User: The target is a KilA-N DNA-binding domain-containing protein from Pseudomonadaceae.

Target sequence: MSTVDPITFAGTETLSLRQLDELNGLPKGTNFRWFKVCEADLVERVDYFLLPADEHQELIDRLKADGRIYPSTRHLLLLTRRGYQQLRQRSLS

Starting nanobody, numbered sequentially along the chain: QVQLVESGGGLVQVGGSLRLSCVVSGSISDNYLIGWYRQAPGKRREMVADINSRGSTNYAGSVKGRFTISRDNAKKTSYLQMNNVKPEDTGVYYCRLGSLDDYWGQGTQVTVSS

Co-folded model of the target and the binder:
């Protein structure tokens, strides 16, 4: 099993869209497109955190510099383990 | 399309109470987080409270213990109960859906008089 360096937010371990794309060998933007399809069925603080840029710019800048999120990131989207499992299940159907 | 409409603002005396409402209309899921923000004259808009579809809440430190956020998913409405209001609570109060499309209401004025 590959080791991933999760992003801890609000006491929860999360993965960025970039980390999920790369961990699973998927093209850039794959998990973003899956999220857009499923967003209405997901629950914030259970399946994901959506962090507005104007409230979290310092974290976003640091994660960009570390290569942990895509440089094009505006609002930071972080998926919980449950959220990613939901994304995969719905995208495969 | 999606609309958010705030109501219930007005004049309230220091130490008083006021209840704001935000009605969400249009074709949109009940799973989105609803947030309340406020903007005082000459200041940046700031988060006040938010609530997800499962009832999990967050509060800004300046309002914790005085304000209570709730929601009624059947009515697509969020409520902000403001108790023990202070002059610093004066401002325009906005509701927001926490989605990638970032929907905002037009705001309702709250004025706290001493």
């Amino acid at each position: 099993m590959s080791t991933v360096d999760p992003i801890t937010f609000a006491g929860t371990e999360t993965l960025s869209l970039r980390q999920l794309d790369e961990l699973n060998g998927l093209p850039k933007g794959t998990n973003f497109r899956w999220f857009k399809v499923c967003e209405a069925d997901l629950v914030e603080r259970v399946d994901y955190f959506l962090l507005p840029a104007d409230e979290h710019q310092e974290l976003i800048d640091r994660l960009k510099a570390d290569g942990r999120i895509y440089p094009s990131t505006r609002h930071l989207l972080l998926l919980t383990r449950r959220g990613y499992q939901q994304l995969r299940q719905r995208s495969l159907s | 399309q999606v609309q958010l409409v705030e109501s219930g603002g007005g004049l309230v005396q220091v130490g008083g109470s006021l209840r704001l409402s935000c009605v969400v209309s249009g074709s949109i899921s009940d799973n989105y987080l609803i947030g309340w923000y406020r903007q005082a004259p000459g200041k940046r808009r700031e988060m006040v409270a938010d609530i997800n579809s499962r009832g999990s809440t967050n509060y800004a430190g300046s309002v914790k213990g005085r304000f209570t956020i709730s929601r009624d998913n059947a009515k697509k409405t969020s409520y902000l109960q403001m108790n023990n209001v202070k002059p610093e609570d004066t401002g325009v109060y906005y509701c927001r859906l926490g989605s990638l499309d970032d929907y905002w209401g037009q705001g309702t004025q709250v004025t706290v008089s001493s």

Advisor: All the structures and binding changes here are computational predictions, not observations.

User: How would you describe the impact of Asp102Gln on binding?

Advisor: Negligible, the predictions suggest. In the binder's CDR3, Asp102 only grazes the target's His75, while the longer, neutral glutamine rests against it. The binder's Arg54 also reaches the target's Val46, but its Ser56 loses a hydrogen bond to the target's Arg45. These shifts may cancel out, and the starting design remains the current lead.

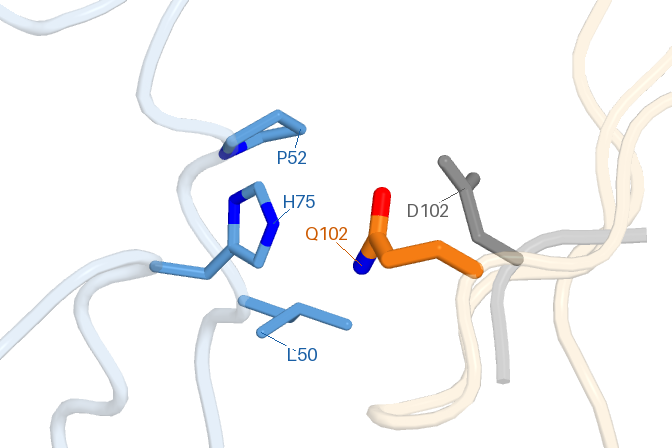
Asp102Gln, with the old side chain in gray, the new one in orange and the target's Leu50, Pro52 and His75 in blue. Only one of the repeated predictions is pictured each time, with dashes for its possible hydrogen bonds; the text goes by what most predictions agree on, which may be fewer bonds.

User: Is the Ile51Glu variant a stronger binder?

Advisor: No, it is predicted to be weaker, so the change is dropped. Either residue at this CDR2 position only brushes the target's Arg45, and the glutamate forms no salt bridge. The binder's Asn52 gains contact with the target's Val43, but its Tyr32 leaves the target's Glu39 and Ala40. Position 51 usually faces into a nanobody's core, where a charge could unsettle the loops.

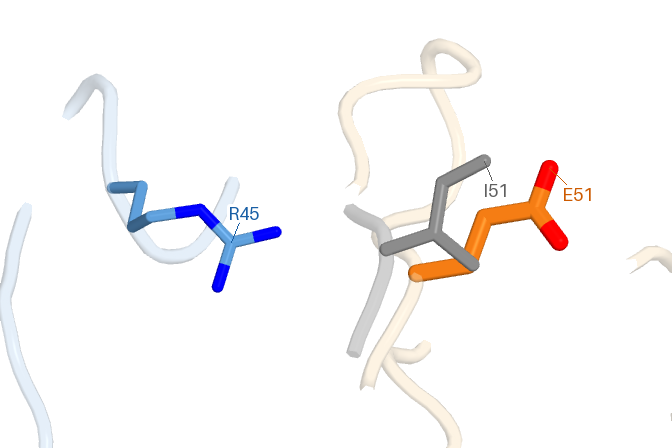
Ile51Glu beside the target's Arg45.

User: Would the Arg96Trp variant outcompete the current lead for the target?

Advisor: No, it is expected to lose by a wide margin. Arg96, at the base of CDR3, makes only glancing contact with the target's Pro52, and with tryptophan there the prediction finds no reliable binding arrangement. That faint contact doesn't explain so large a loss, though a rigid, uncharged ring may be a poor match for the nearby acidic target residues Asp54 and Glu55. Arg96 stays.

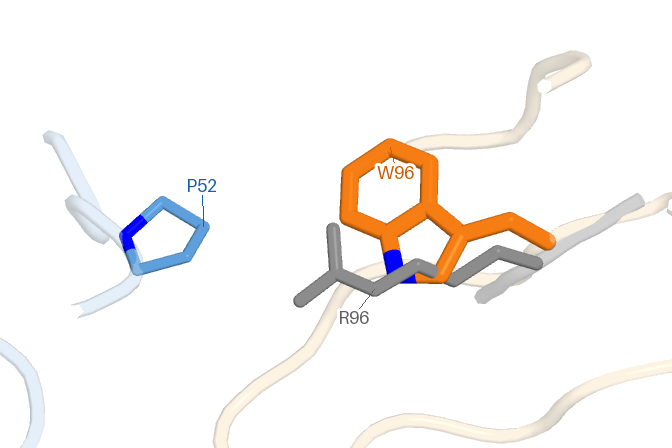
Arg96Trp near the target's Pro52, with the variant laid onto the earlier design's pose.

User: Does Gly98Asn improve the binder's affinity for the target?

Advisor: Yes, predicted affinity improves, and this variant becomes the current lead. Gly98 in CDR3 merely skims the target's Glu44, Tyr48 and Leu50. Asparagine lies against Leu50 and hydrogen-bonds to its backbone and to Glu44, so a small amide seems to fill vacant space while finding polar partners. Elsewhere, the binder's Arg96 gains a salt bridge with the target's Asp54, and the binder's Asn31 and Arg54 settle against the target's Ala40 and Val46, respectively.

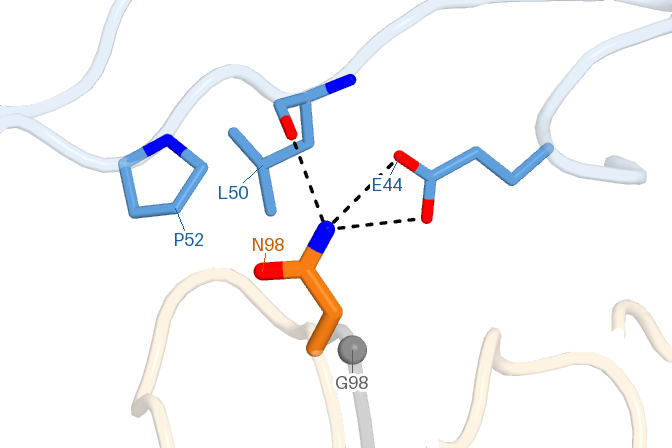
Gly98Asn with the target's Glu44, Leu50 and Pro52.

User: With Asn98 in place, does Asp102Gln make the association less stable?

Advisor: No, the modelled association becomes more stable, and the current lead now carries both changes. Glutamine again turns a marginal contact with the target's His75 into close packing, although the binder's Leu100 loses its backbone hydrogen bond to the target's Glu39. The same change was neutral before, so its value appears to depend on the rest of CDR3, perhaps on how Asn98 seats the loop.

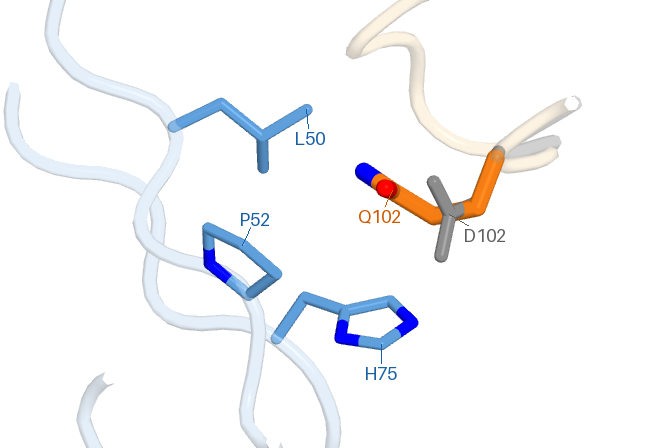
Asp102Gln with the target's Leu50, Pro52 and His75.

User: What is the net effect on binding of Asp50Phe?

Advisor: A large predicted loss, so Asp50 is kept. This CDR2 aspartate forms a salt bridge with the target's Arg45, and the phenylalanine variant yields no dependable model of the complex. Removing the arginine's charge partner and putting a bulky ring in its place is a plausible cause.

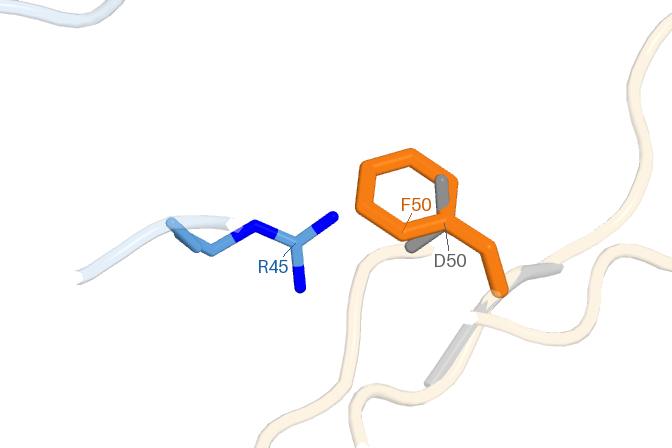
Asp50Phe near the target's Arg45, with the variant laid onto the earlier design's pose.

User: How would you describe the impact of Asn98Tyr?

Advisor: Strongly negative, by prediction, and the current lead stands. Asn98 nestles against the target's Leu50 and hydrogen-bonds to its backbone, whereas tyrosine gives that up and leans on the target's Pro52. The binder's Ser56 regains a hydrogen bond to the target's Arg45, and its Leu100 reaches the target's Leu77, but these don't compensate. The ring is probably too large to sit where the amide does.

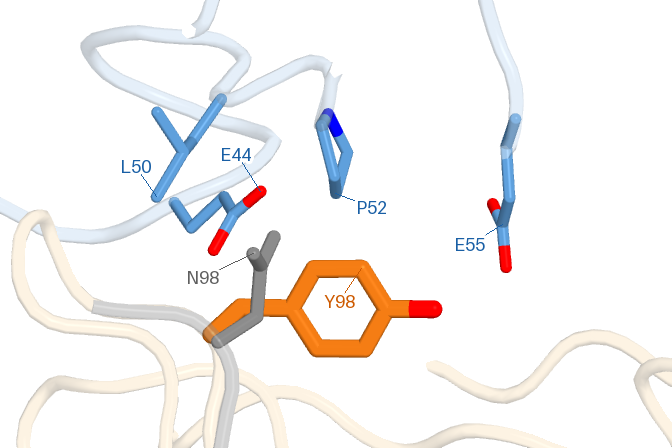
Asn98Tyr with the target's Glu44, Leu50, Pro52 and Glu55.

User: Is the Arg96His variant a stronger binder?

Advisor: No, it is computed to be weaker and is set aside. In the current lead, Arg96 lies along the target's Pro52 and forms salt bridges with its Asp54 and Glu55. The shorter, mostly neutral histidine loses the bridges and hardly reaches Pro52, and the binder's Tyr37 loses its hydrogen bond to Glu55.

The binder's own framework Arg45 takes over the acidic pair, and its Gln102 meets Pro52, which may soften the loss. Together with the tryptophan result, this suggests position 96 needs both reach and positive charge.

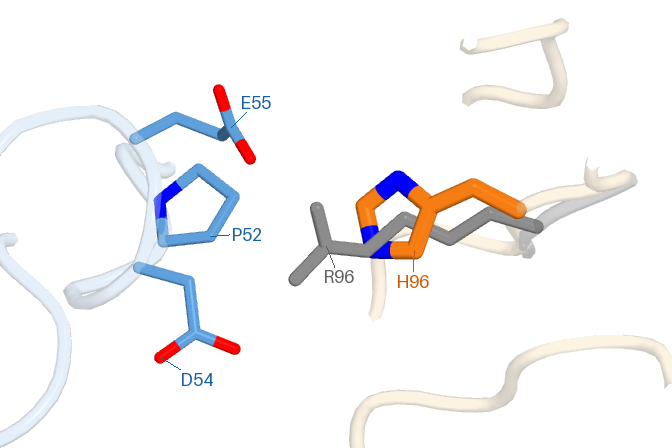
Arg96His with the target's Pro52, Asp54 and Glu55.

User: Would the Asn98Leu variant outcompete the current lead?

Advisor: No, the predictions have it losing, so Asn98 stays. Leucine is close to asparagine in size, but its side chain cannot hydrogen-bond to the backbone of the target's Leu50. Like tyrosine, it leaves Leu50 for the target's Pro52, though at a smaller cost. Polarity therefore seems to matter here as well as size.

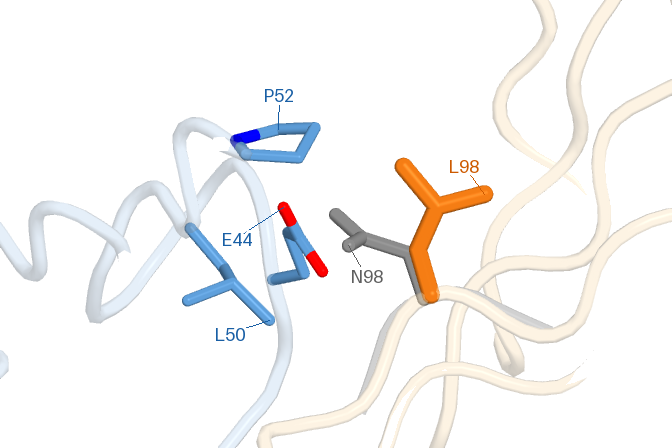
Asn98Leu with the target's Glu44, Leu50 and Pro52.

User: Does Asn31Asp improve affinity?

Advisor: No, predicted affinity drops, and the change is not kept. Asn31 in CDR1 hydrogen-bonds to the backbone of the target's Glu39 and Leu42 and rests against its Ala40. Aspartate stays against Ala40 and bonds to that residue's backbone instead, but brings a negative charge close to Glu39. That repulsion and the lost amide donor probably outweigh any relief as the binder's Arg54 parts from the target's like-charged Arg82.

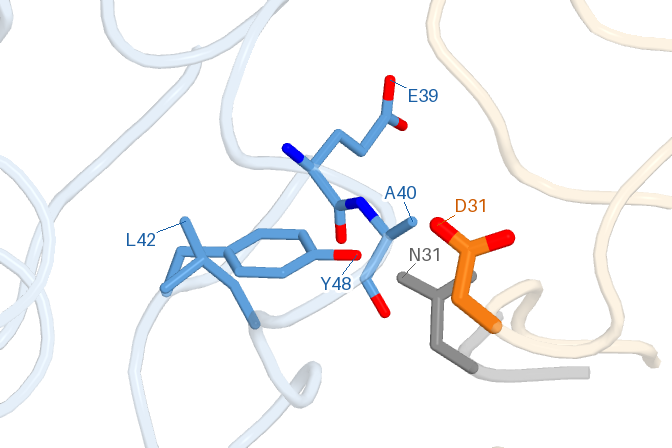
Asn31Asp with the target's Glu39, Ala40, Leu42 and Tyr48.

User: Does Asn52Leu make the association less stable?

Advisor: Yes, far less stable in the prediction, so the current lead is unchanged. Asn52 in CDR2 hydrogen-bonds to the backbone of the target's Glu44. Leucine presses against the target's Glu44 and Arg45 but cannot make that bond, and the backbone hydrogen bond between the binder's Ser56 and the target's Arg45 goes too. Nonpolar contact appears to be a poor substitute for hydrogen bonds along this target loop.

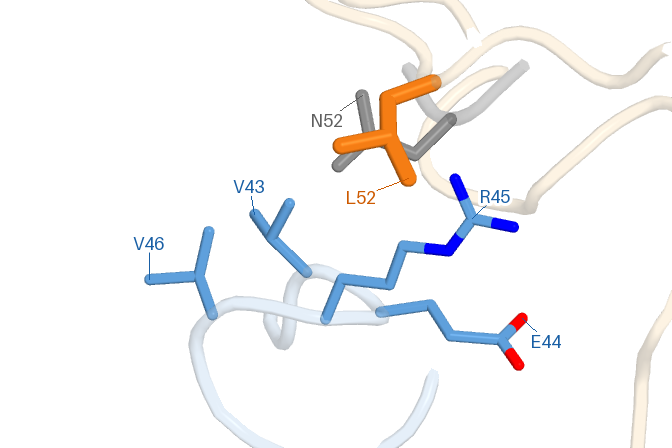
Asn52Leu with the target's Val43, Glu44, Arg45 and Val46.

User: What is the net effect of Asn52His?

Advisor: A large net loss in modelled binding, and Asn52 is retained. Histidine can form hydrogen bonds, yet it loses asparagine's bond to the backbone of the target's Glu44 and finds no lasting contact of its own. The binder's Ser56 again loses its backbone bond to the target's Arg45. Polarity alone seems insufficient, and the amide's particular size and geometry probably hold this part of CDR2 in place.

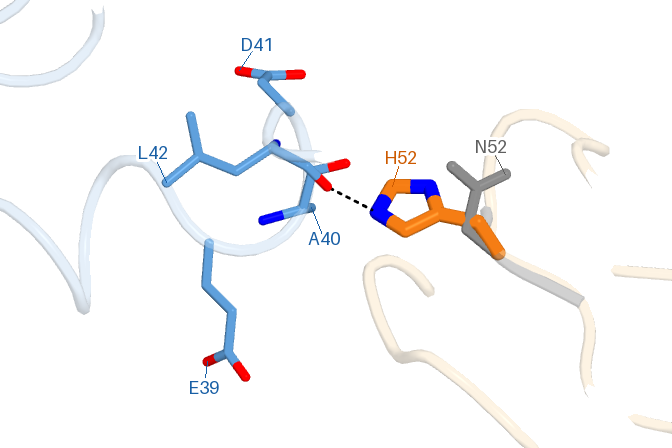
Asn52His with the target's Glu39, Ala40, Asp41 and Leu42, with the old binder laid onto the new pose.

User: How would you describe the impact of Ser56Trp?

Advisor: Negligible, going by the predictions, so it is not carried forward. The backbone hydrogen bond between this CDR2 position and the target's Arg45 survives, and tryptophan adds packing against the target's Arg45 and Val46. There seems to be room for a large ring, but the added contact brings no clear benefit.

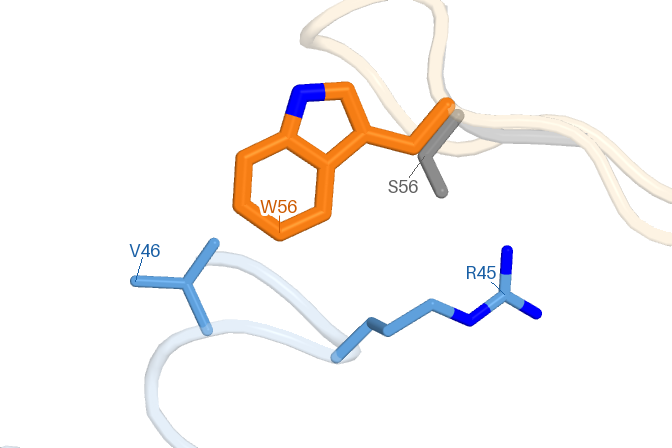
Ser56Trp with the target's Arg45 and Val46.

User: Is the Ser99Trp variant a stronger binder?

Advisor: No, it is predicted to be much weaker and is discarded. Ser99 in CDR3 only lightly meets the target's Glu39 and Leu50, while tryptophan lodges against its Phe35, Glu39 and Tyr48. However, the binder's Asn31, Leu33 and Asn98 lose their packing with the target's Ala40, Glu44 and Leu50, respectively. The ring may act as a wedge, making its own contacts while prying its neighbors away.

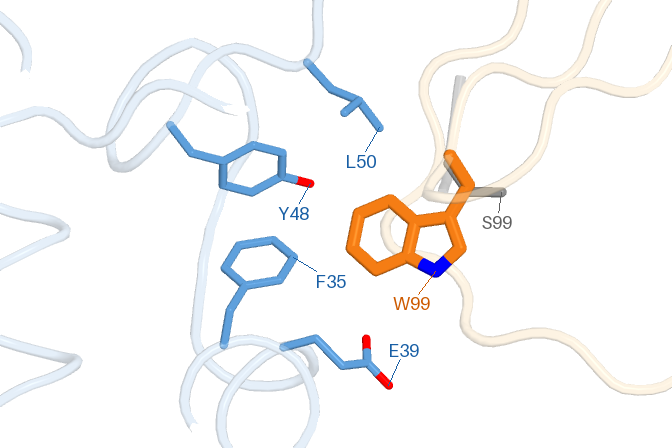
Ser99Trp with the target's Phe35, Glu39, Tyr48 and Leu50.

User: Would the Ser53Ala variant outcompete the current lead?

Advisor: Yes, it is expected to, and it becomes the current lead. Serine and alanine at this CDR2 position both just brush the target's Val43, so the local contacts don't explain the gain. Over in CDR3, the binder's Leu100 recovers its backbone hydrogen bond to the target's Glu39, which hints at a subtle change in how the binder sits.

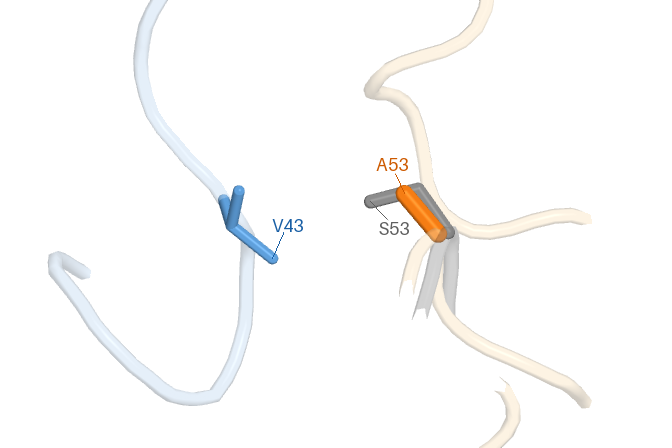
Ser53Ala beside the target's Val43.

User: With Ala53 in place, does Asn98Tyr improve affinity?

Advisor: No, predicted affinity falls sharply, and Asn98 is kept. Tyrosine again shifts to the target's Pro52, giving up the packing with Leu50 and the hydrogen bonds to Glu44 and the Leu50 backbone. A new contact between the binder's Ser29 and the target's Ala40 does not make up for that. The mismatch seems to lie with tyrosine at this position, whichever residue is at 53.

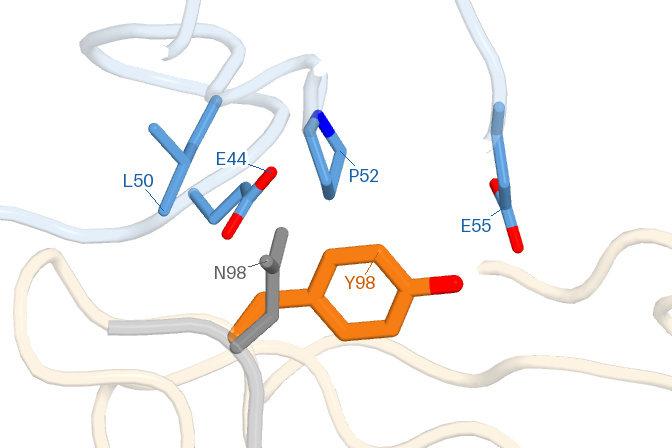
Asn98Tyr in the Ala53 design, with the target's Glu44, Leu50, Pro52 and Glu55.

User: Which design comes out best overall?

Advisor: The one carrying Ser53Ala, Gly98Asn and Asp102Gln. It is predicted to bind far better than the starting design, and its interface is modelled with confidence.

Final sequence: QVQLVESGGGLVQVGGSLRLSCVVSGSISDNYLIGWYRQAPGKRREMVADINARGSTNYAGSVKGRFTISRDNAKKTSYLQMNNVKPEDTGVYYCRLNSLDQYWGQGTQVTVSS

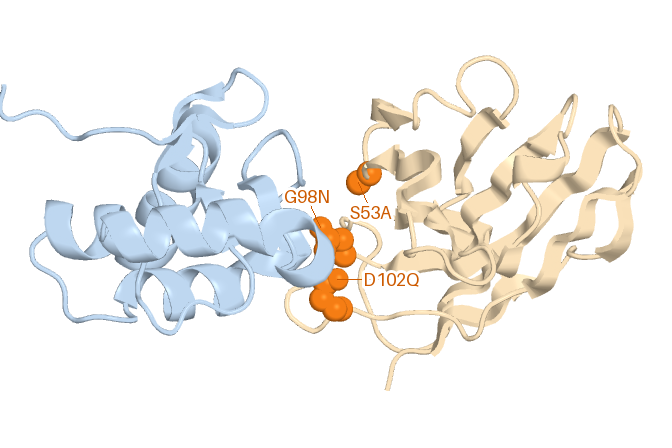
The whole final complex, with the target in pale blue, the binder in pale orange and the side chains that differ from the start as orange spheres.

User: What does this target want from a binder?

Advisor: The predictions favor compact amides that hydrogen-bond to its backbone: the binder's Asn31 to the target's Glu39 and Leu42, Asn52 to Glu44, and Asn98 to Leu50, with a further bond to Glu44. They also favor matched charges, with the binder's Asp50 meeting the target's Arg45 and its long, positive Arg96 meeting the target's Asp54 and Glu55.

The binder's Leu100 supplies hydrophobic contact with the target's Phe32 and Phe35, while its Tyr32, Leu33, Tyr37 and Arg54 meet the target's Glu39, Glu44, Glu55 and Val43, respectively, though none of these binder residues is varied here. Alanine is preferred at binder position 53, and glutamine at 102 once Asn98 is present. Position 56 bonds through its backbone and accepts either serine or tryptophan.

The predictions disfavor aromatic rings at binder positions 50, 52, 96, 98 and 99, leucine in place of the amides at 52 and 98, and negative charge at 31 or 51. On this surface, well-placed hydrogen bonds and salt bridges appear to be worth more than added bulk.